The starting design is a 122-residue nanobody modelled against a bacterial DUF488 domain-containing protein.

Target sequence: MFMLRTKCILLPPTNSDGVRISVMSRHTLSDGITPDARISPDWSYDLWLKDLAPPDNLVGSFYRGKINFSQYNDLYLAHLRKDLCVIIIKEIARYALHKRVTFLCIELIPTLCHRTPLLYECWRYEPTLHLQNF

Starting nanobody: QVQLVESGGGLVQAGGSLRLSCAASGLTFSSYVMGWFRQAPGKEREFVAAISGKGLTIYADSVKGRFTISRDNSKNTQYLQMNSLKPEDTAVYYCAASRQGLSLRASDYDYWGQGTQVTVSS

Predicted starting complex, target first:
């Protein structure tokens, strides 16, 4: 079975998650400093791929209202197309042909989260992937 | 007192092969992402390969298809099989470990070995 999906990191792990990959910029409370006790490397995720997370300056620009969501999305896609991210995305997409993979971030609604563009970027390299965007 | 000890480096002719090993102690090995970096004189450390506890692998483009990273969690050891070696592969190779990140950046790795020299002659 081949499946690439997304999920909120705070929802309980299940066997159908496969390899659980956090793509959050930080595992902190909203202050960007205090560790979020609900997130632990012991049970929340198998891997933390910070290179696939939005850069801090991009996140900051969006929260301060300097850019809208459409601009945020375009800049995030440009980040994902840098050479280093392309290497990682292609490897994950190929791995997902044979093993289940779940991208994790904090938002409960995936269309308001960077995990959605990331999911479809993987599909762009491997169009035969079966996707689930939660 | 985490220790990472590399071995298997040496001198080899271009086109040859080497197998590097990194034995780890003082950590719960299966919980760590293991990586290899290399540094040629006068250059920054560059990413070579990494492997997660569950076996997800990532390679630098310059070594993909020639190098294979693997791990044996029962022996607390990771390996780098290097085939079709080129003079450009000449460097000190470092074993690295990260609790949390499968990352291409050296700054995301918490523990480092002392390095093993690989020299590829033409």

Residues are numbered sequentially along each chain, not by an antibody scheme. The nanobody's CDR3 lies along the target loop around Trp48, places Leu104 against the helix bearing target Leu84 and Ile88, and forms salt bridges with target Asp42, Lys50 and Asp51. CDR2 covers target Asp46, Leu47, Ile88, Glu91 and Tyr95, while framework residues Asp61 and Lys64 also reach the helix. All structures here are computed, and every effect on binding is a judgment drawn from a prediction model's assessment of the interface, not a measurement.

Each mutant is built on and compared with the reference, meaning the best design so far.

Problem: What does lysine in place of Gln100, in CDR3, do to the starting design?

Solution: This mutant is expected to be a stronger binder and becomes the reference. Glutamine rests against target Trp48 and shares a backbone hydrogen bond with it. Lysine keeps that bond, lies against target Pro41, Tyr45 and Asp46, and hydrogen-bonds to the backbone of the first two. Its positive tip probably suits the carbonyl oxygens of this acidic loop.

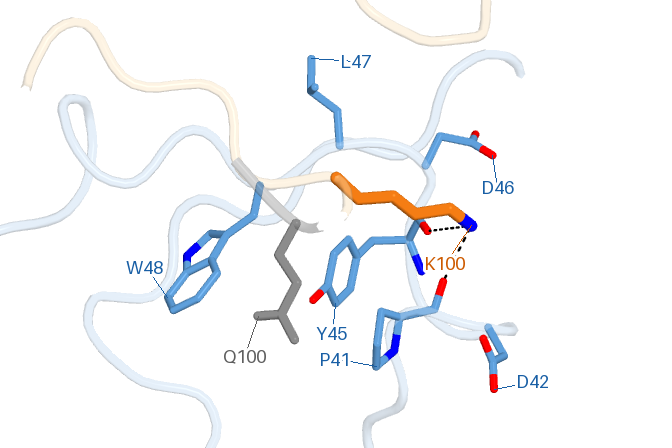
Lysine (orange) in place of Gln100 (gray), with target Pro41, Asp42, Tyr45, Asp46 and Trp48 in blue. Dashes in these pictures mark polar contacts in a single prediction; the text counts only contacts that most of the models share.

Problem: How does aspartate fare in place of Lys100?

Solution: It is predicted to destabilize the complex. Lysine's hydrogen bonds and packing disappear, leaving only a glancing contact with target Trp48. A short, negative side chain is likely a poor partner for a loop already carrying Asp42 and Asp46.

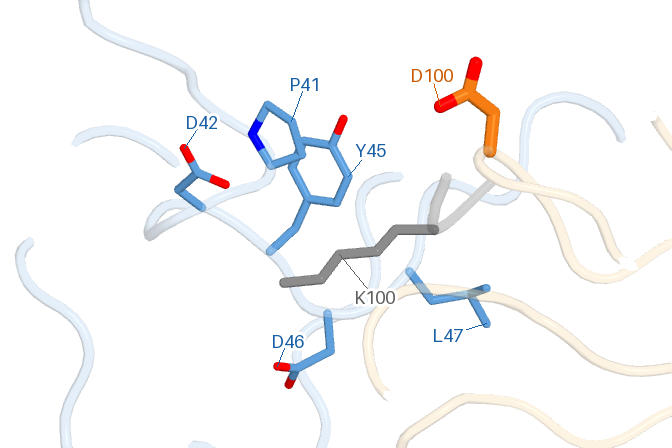
Aspartate in place of Lys100, beside target Pro41, Asp42, Tyr45 and Asp46.

Problem: What follows from tryptophan in place of Leu104, in CDR3?

Solution: The mutant is expected to be a much weaker binder. Leucine nestles against target Leu84, Ile87 and Ile88. With tryptophan the nanobody cannot be placed reliably, so the new contacts are unknown, though the double ring may be too bulky for this patch.

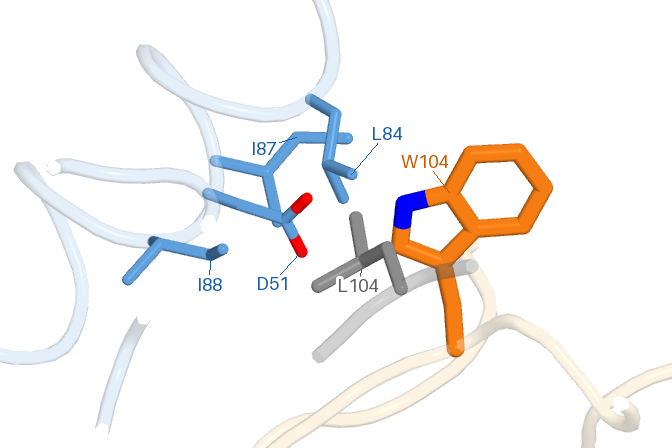
Tryptophan in place of Leu104, with target Asp51, Leu84, Ile87 and Ile88.

Problem: What about isoleucine in place of Leu104?

Solution: This substitution is predicted to destabilize the complex severely, and no dependable arrangement emerges. Isoleucine matches leucine in size and hydrophobicity but branches closer to the backbone, which suggests that the fit against the target helix depends on shape.

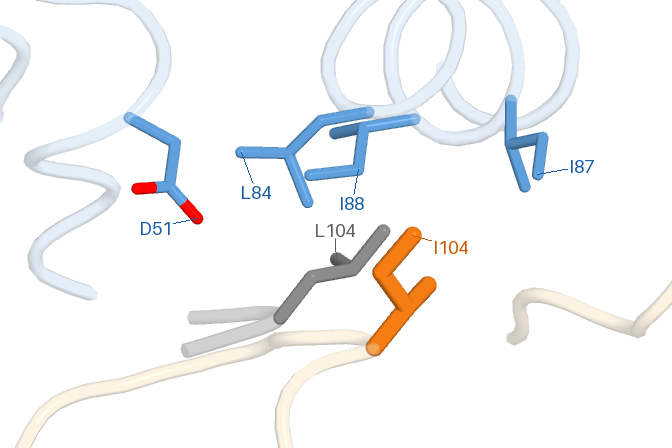
Isoleucine in place of Leu104, with target Asp51, Leu84, Ile87 and Ile88.

Problem: What is the effect of glutamine in place of Tyr59, in CDR2?

Solution: Predicted binding is essentially unchanged, and the reference keeps tyrosine. Tyrosine only grazes target Ile87 and Glu91, and glutamine grazes just Ile87. Binder Lys100 also loses its packing against target Pro41, at no evident cost.

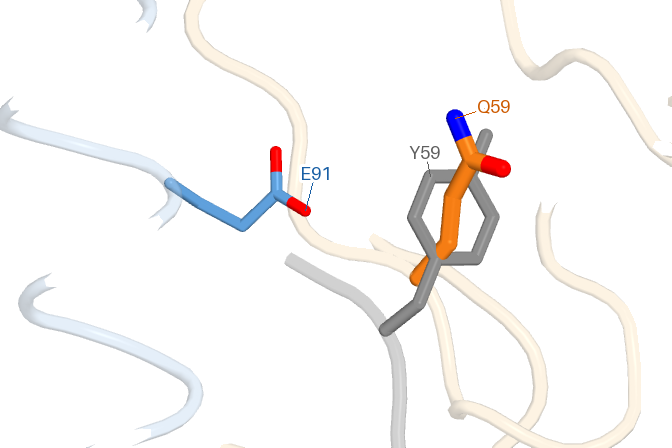
Glutamine in place of Tyr59, near target Glu91.

Problem: How does the complex respond to leucine in place of Arg105, in CDR3?

Solution: Leucine is predicted to stabilize it and is carried forward. Arginine's salt bridge with target Asp51 gives way to packing against target Leu84. Extending the hydrophobic contact beside binder Leu104 may be worth more than a charge pair that competes with water.

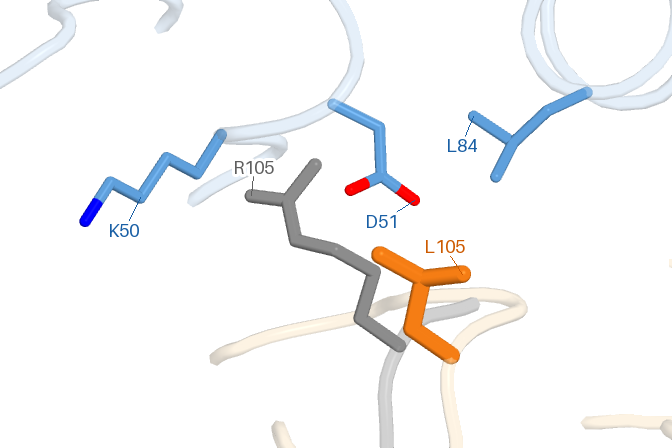
Leucine in place of Arg105, with target Lys50, Asp51 and Leu84.

Problem: What happens with threonine in place of Ser103, in CDR3?

Solution: A far weaker binder is expected. Both side chains hydrogen-bond to target Asp51, but other contacts suffer. Binder Arg99 loses its salt bridge with target Asp42, Lys100 its packing against target Tyr45, and Leu102 its backbone hydrogen bond with target Trp48. The added methyl group may push CDR3 out of alignment.

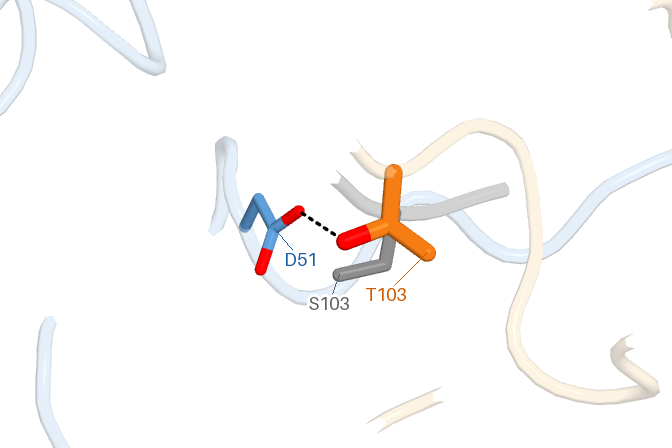
Threonine in place of Ser103, beside target Asp51.

Problem: How does tryptophan do in place of Lys100?

Solution: It is predicted to destabilize the complex greatly. No trustworthy placement is found for this mutant. A rigid aromatic group presumably cannot reproduce the way lysine's slender, charged side chain reaches the backbone of target Pro41 and Tyr45.

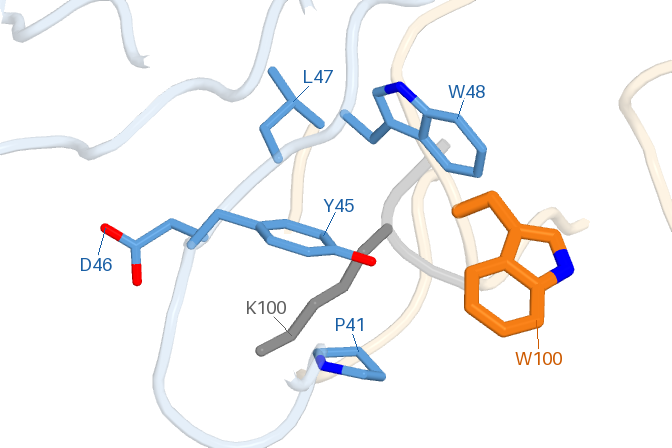
Tryptophan in place of Lys100, overlaid on the reference pose beside target Pro41, Tyr45, Asp46 and Trp48.

Problem: What does methionine in place of Leu104 do?

Solution: The mutant is expected to be a much weaker binder. Methionine still touches target Leu84, Ile87 and Ile88, but the backbone hydrogen bond that Leu104 makes to target Asp51 in the reference is gone. Leucine's particular shape may allow it to pack while holding the backbone in position.

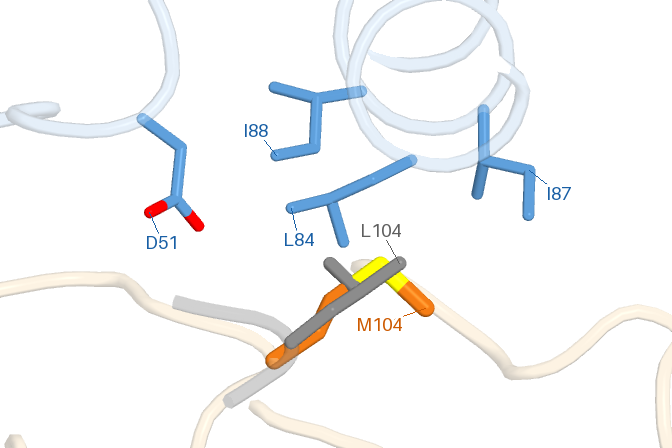
Methionine in place of Leu104, with target Asp51, Leu84, Ile87 and Ile88.

Problem: What comes of isoleucine in place of Lys100?

Solution: The substitution is predicted to destabilize the complex sharply, leaving the nanobody's position uncertain. Isoleucine is shorter than lysine and has no side-chain donor, so it would probably forfeit the hydrogen bonds to target Pro41 and Tyr45.

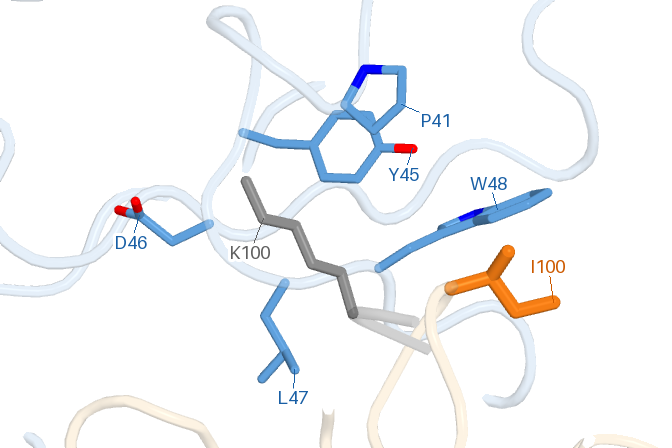
Isoleucine in place of Lys100, overlaid on the reference pose beside target Pro41, Tyr45, Asp46 and Trp48.

Problem: How does asparagine fare in place of Leu56, in CDR2?

Solution: This mutant is expected to be a far weaker binder. Leucine leans on target Tyr95, whereas the asparagine version settles into no reliable pose. A small polar amide is likely a poor replacement for hydrocarbon against that aromatic ring.

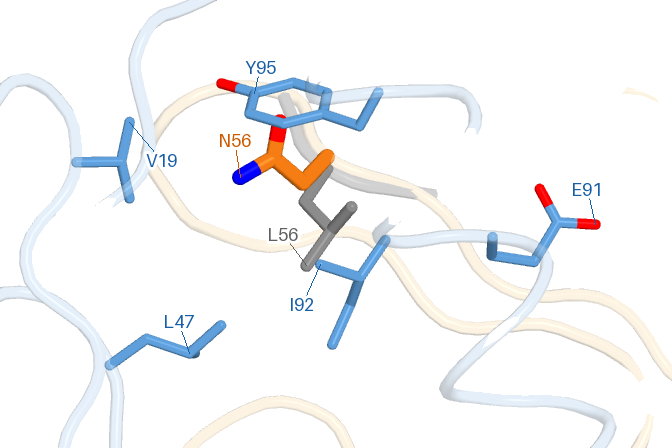
Asparagine in place of Leu56, overlaid on the reference pose near target Leu47, Glu91, Ile92 and Tyr95.

Problem: What is the effect of asparagine in place of Lys54, also in CDR2?

Solution: It is predicted to stabilize the complex and joins the reference. Lysine packs against target Asp46 and forms a salt bridge with it. Asparagine gives up both contacts, meets target Val19 and keeps the backbone hydrogen bond to target Tyr95. Binder Leu105 also gains contact with target Asp51. The shorter side chain may fit better here, though the contacts do not fully explain the gain.

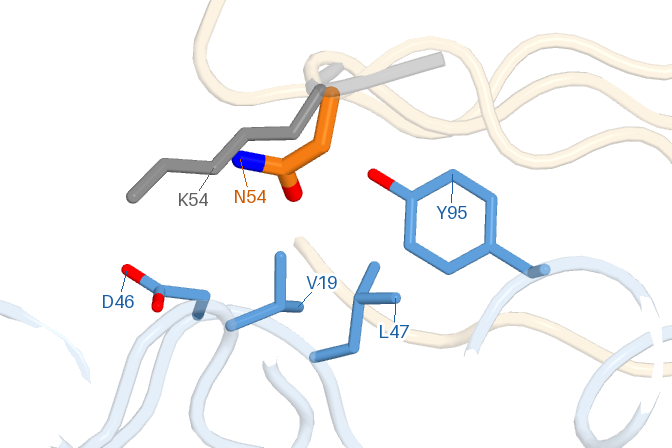
Asparagine in place of Lys54, with target Val19, Asp46, Leu47 and Tyr95.

Problem: What does glutamine, the starting residue, now do in place of Lys100?

Solution: The result is expected to be a much weaker binder. Glutamine packs against target Pro41 and Tyr45 and retains the backbone bond with target Trp48. It lacks lysine's hydrogen bonds to the first two and its contact with target Asp46. Those bonds and the positive charge therefore seem to matter more than simply filling the site.

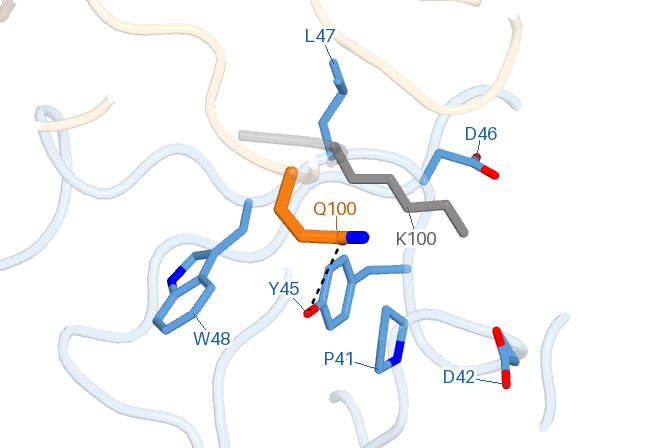
Glutamine in place of Lys100, with target Pro41, Asp42, Tyr45, Asp46 and Trp48.

Problem: What happens with tyrosine in place of Leu102, in CDR3?

Solution: Tyrosine is predicted to destabilize the complex substantially. Both residues lie against target Leu49 and share a backbone hydrogen bond with target Trp48, so the contacts leave the loss unexplained. Crowding by the larger ring is one possibility.

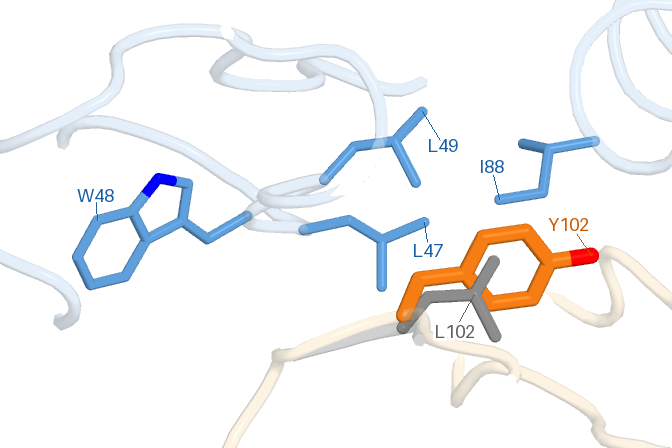
Tyrosine in place of Leu102, with target Leu47, Trp48, Leu49 and Ile88.

Problem: How does valine do in place of Gly101, in CDR3?

Solution: The mutant is expected to be a stronger binder and takes over as the reference. Glycine hardly reaches target Trp48, while valine packs against both Trp48 and Lys50, probably filling unused space. Elsewhere, binder Leu56 gains contact with target Ile92 and binder Asp108 forms a salt bridge with target Lys50, although binder Leu105 leaves target Asp51.

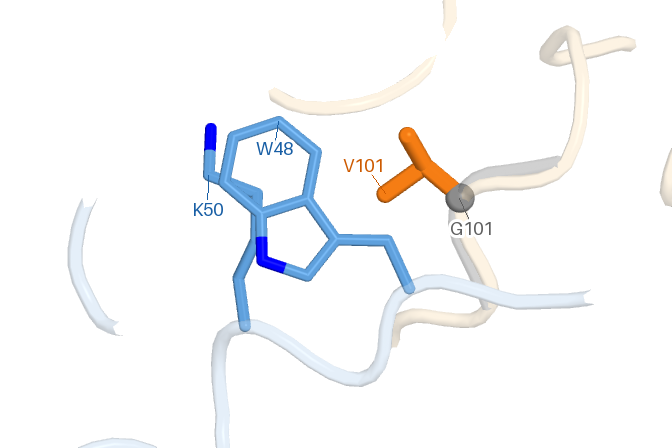
Valine in place of Gly101, beside target Trp48 and Lys50.

Problem: What follows from tyrosine in place of Ser103?

Solution: A weaker binder is expected. Serine's hydrogen bond to target Asp51 is exchanged for packing against target Lys50. That lysine loses its contacts with binder Val101 and Asp108, and binder Leu102 parts from target Leu47. The ring appears to make its own contact at its neighbors' expense.

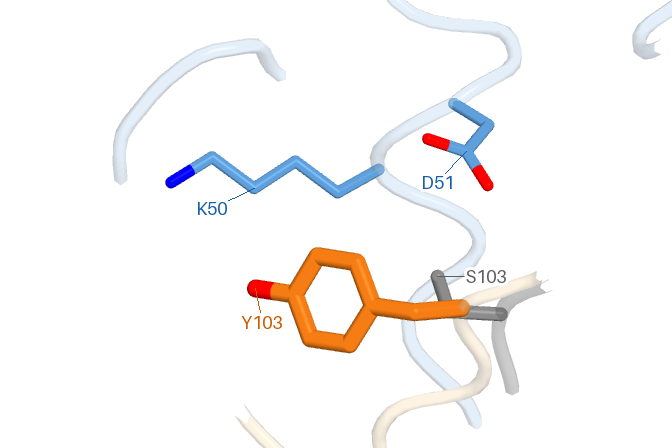
Tyrosine in place of Ser103, beside target Lys50 and Asp51.

Problem: What is the joint effect of valine in place of Ile58, in CDR2, and asparagine in place of Asp108, in CDR3?

Solution: Together they are predicted to stabilize the complex, and both are kept. Valine retains isoleucine's contact with target Glu91 but no longer reaches target Ile88. Asparagine replaces the salt bridge to target Lys50 with a hydrogen bond and removes a negative charge near target Asp51. Binder Leu56 gains contact with target Glu91, and binder Lys100 with target Tyr45, while binder Leu102 loses target Leu47. Relief of charge repulsion is plausible, but neither substitution is tested alone, so neither can take the credit.

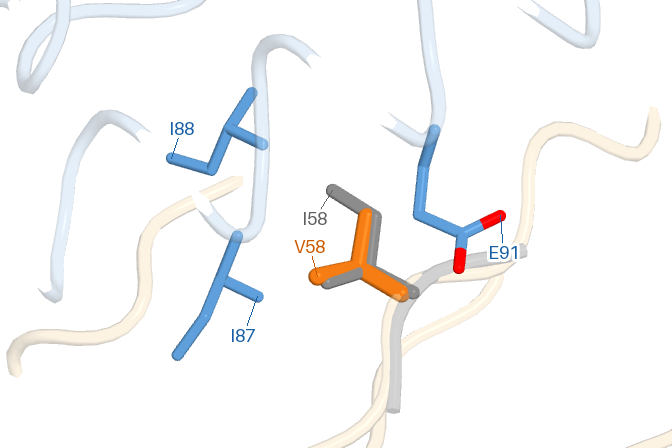
Valine in place of Ile58, with target Ile87, Ile88 and Glu91.

Problem: What does alanine in place of Gly55, in CDR2, do?

Solution: The complex is predicted to be about as stable as before, so glycine stays. Either residue merely brushes target Tyr95, and the added methyl group seems to find little to engage.

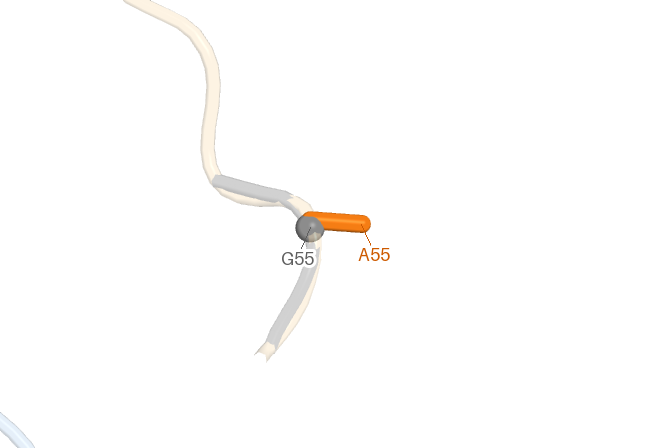
Alanine in place of Gly55, with no target residue close enough to be drawn.

The best design overall carries asparagine in place of Lys54, valine in place of Ile58, lysine in place of Gln100, valine in place of Gly101, leucine in place of Arg105 and asparagine in place of Asp108. It is expected to be a much stronger binder than the starting design, and its interface is predicted with confidence.

Final nanobody: QVQLVESGGGLVQAGGSLRLSCAASGLTFSSYVMGWFRQAPGKEREFVAAISGNGLTVYADSVKGRFTISRDNSKNTQYLQMNSLKPEDTAVYYCAASRKVLSLLASNYDYWGQGTQVTVSS

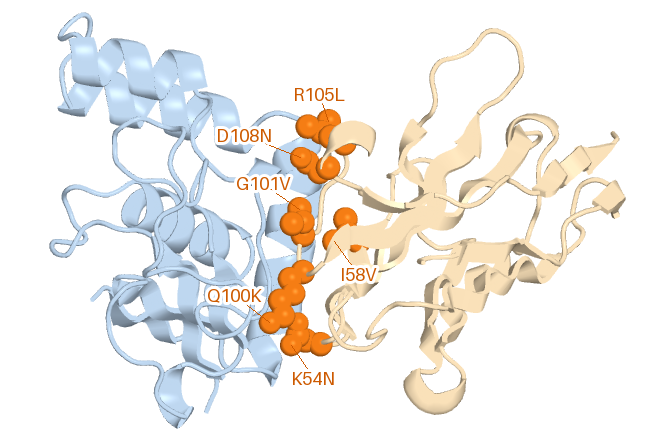
The whole final complex, with the target in pale blue, the nanobody in pale orange and the side chains that differ from the start as orange spheres.

Against this target, the predictions favor a CDR3 that pairs its backbone with target Trp48 and fits closely on either side. Binder position 100 calls for lysine, whose long, positive side chain reaches into the target's acidic loop; aspartate, glutamine, isoleucine and tryptophan all fare worse. Valine at 101 adds packing against target Trp48 and Lys50, leucine at 102 meets target Leu49, and a small serine at 103 hydrogen-bonds to target Asp51.

On the target helix, the predictions favor leucines: binder position 104 against Leu84, Ile87 and Ile88, position 105 against Leu84, and position 56 against Glu91, Ile92 and Tyr95. Salt bridges are not always worth keeping, since neutral asparagine at binder position 54 and leucine at 105 each outdo one. Valine at 58 and asparagine at 108 are favored as a pair, while the substitutions tried at 55 and 59 make little difference.

The changes to avoid, by these predictions, are losing the binder's lysine at 100, adding bulk at 102 or 103, putting a small polar residue at 56, and reshaping the leucine at 104, even into a hydrophobic side chain of the same size.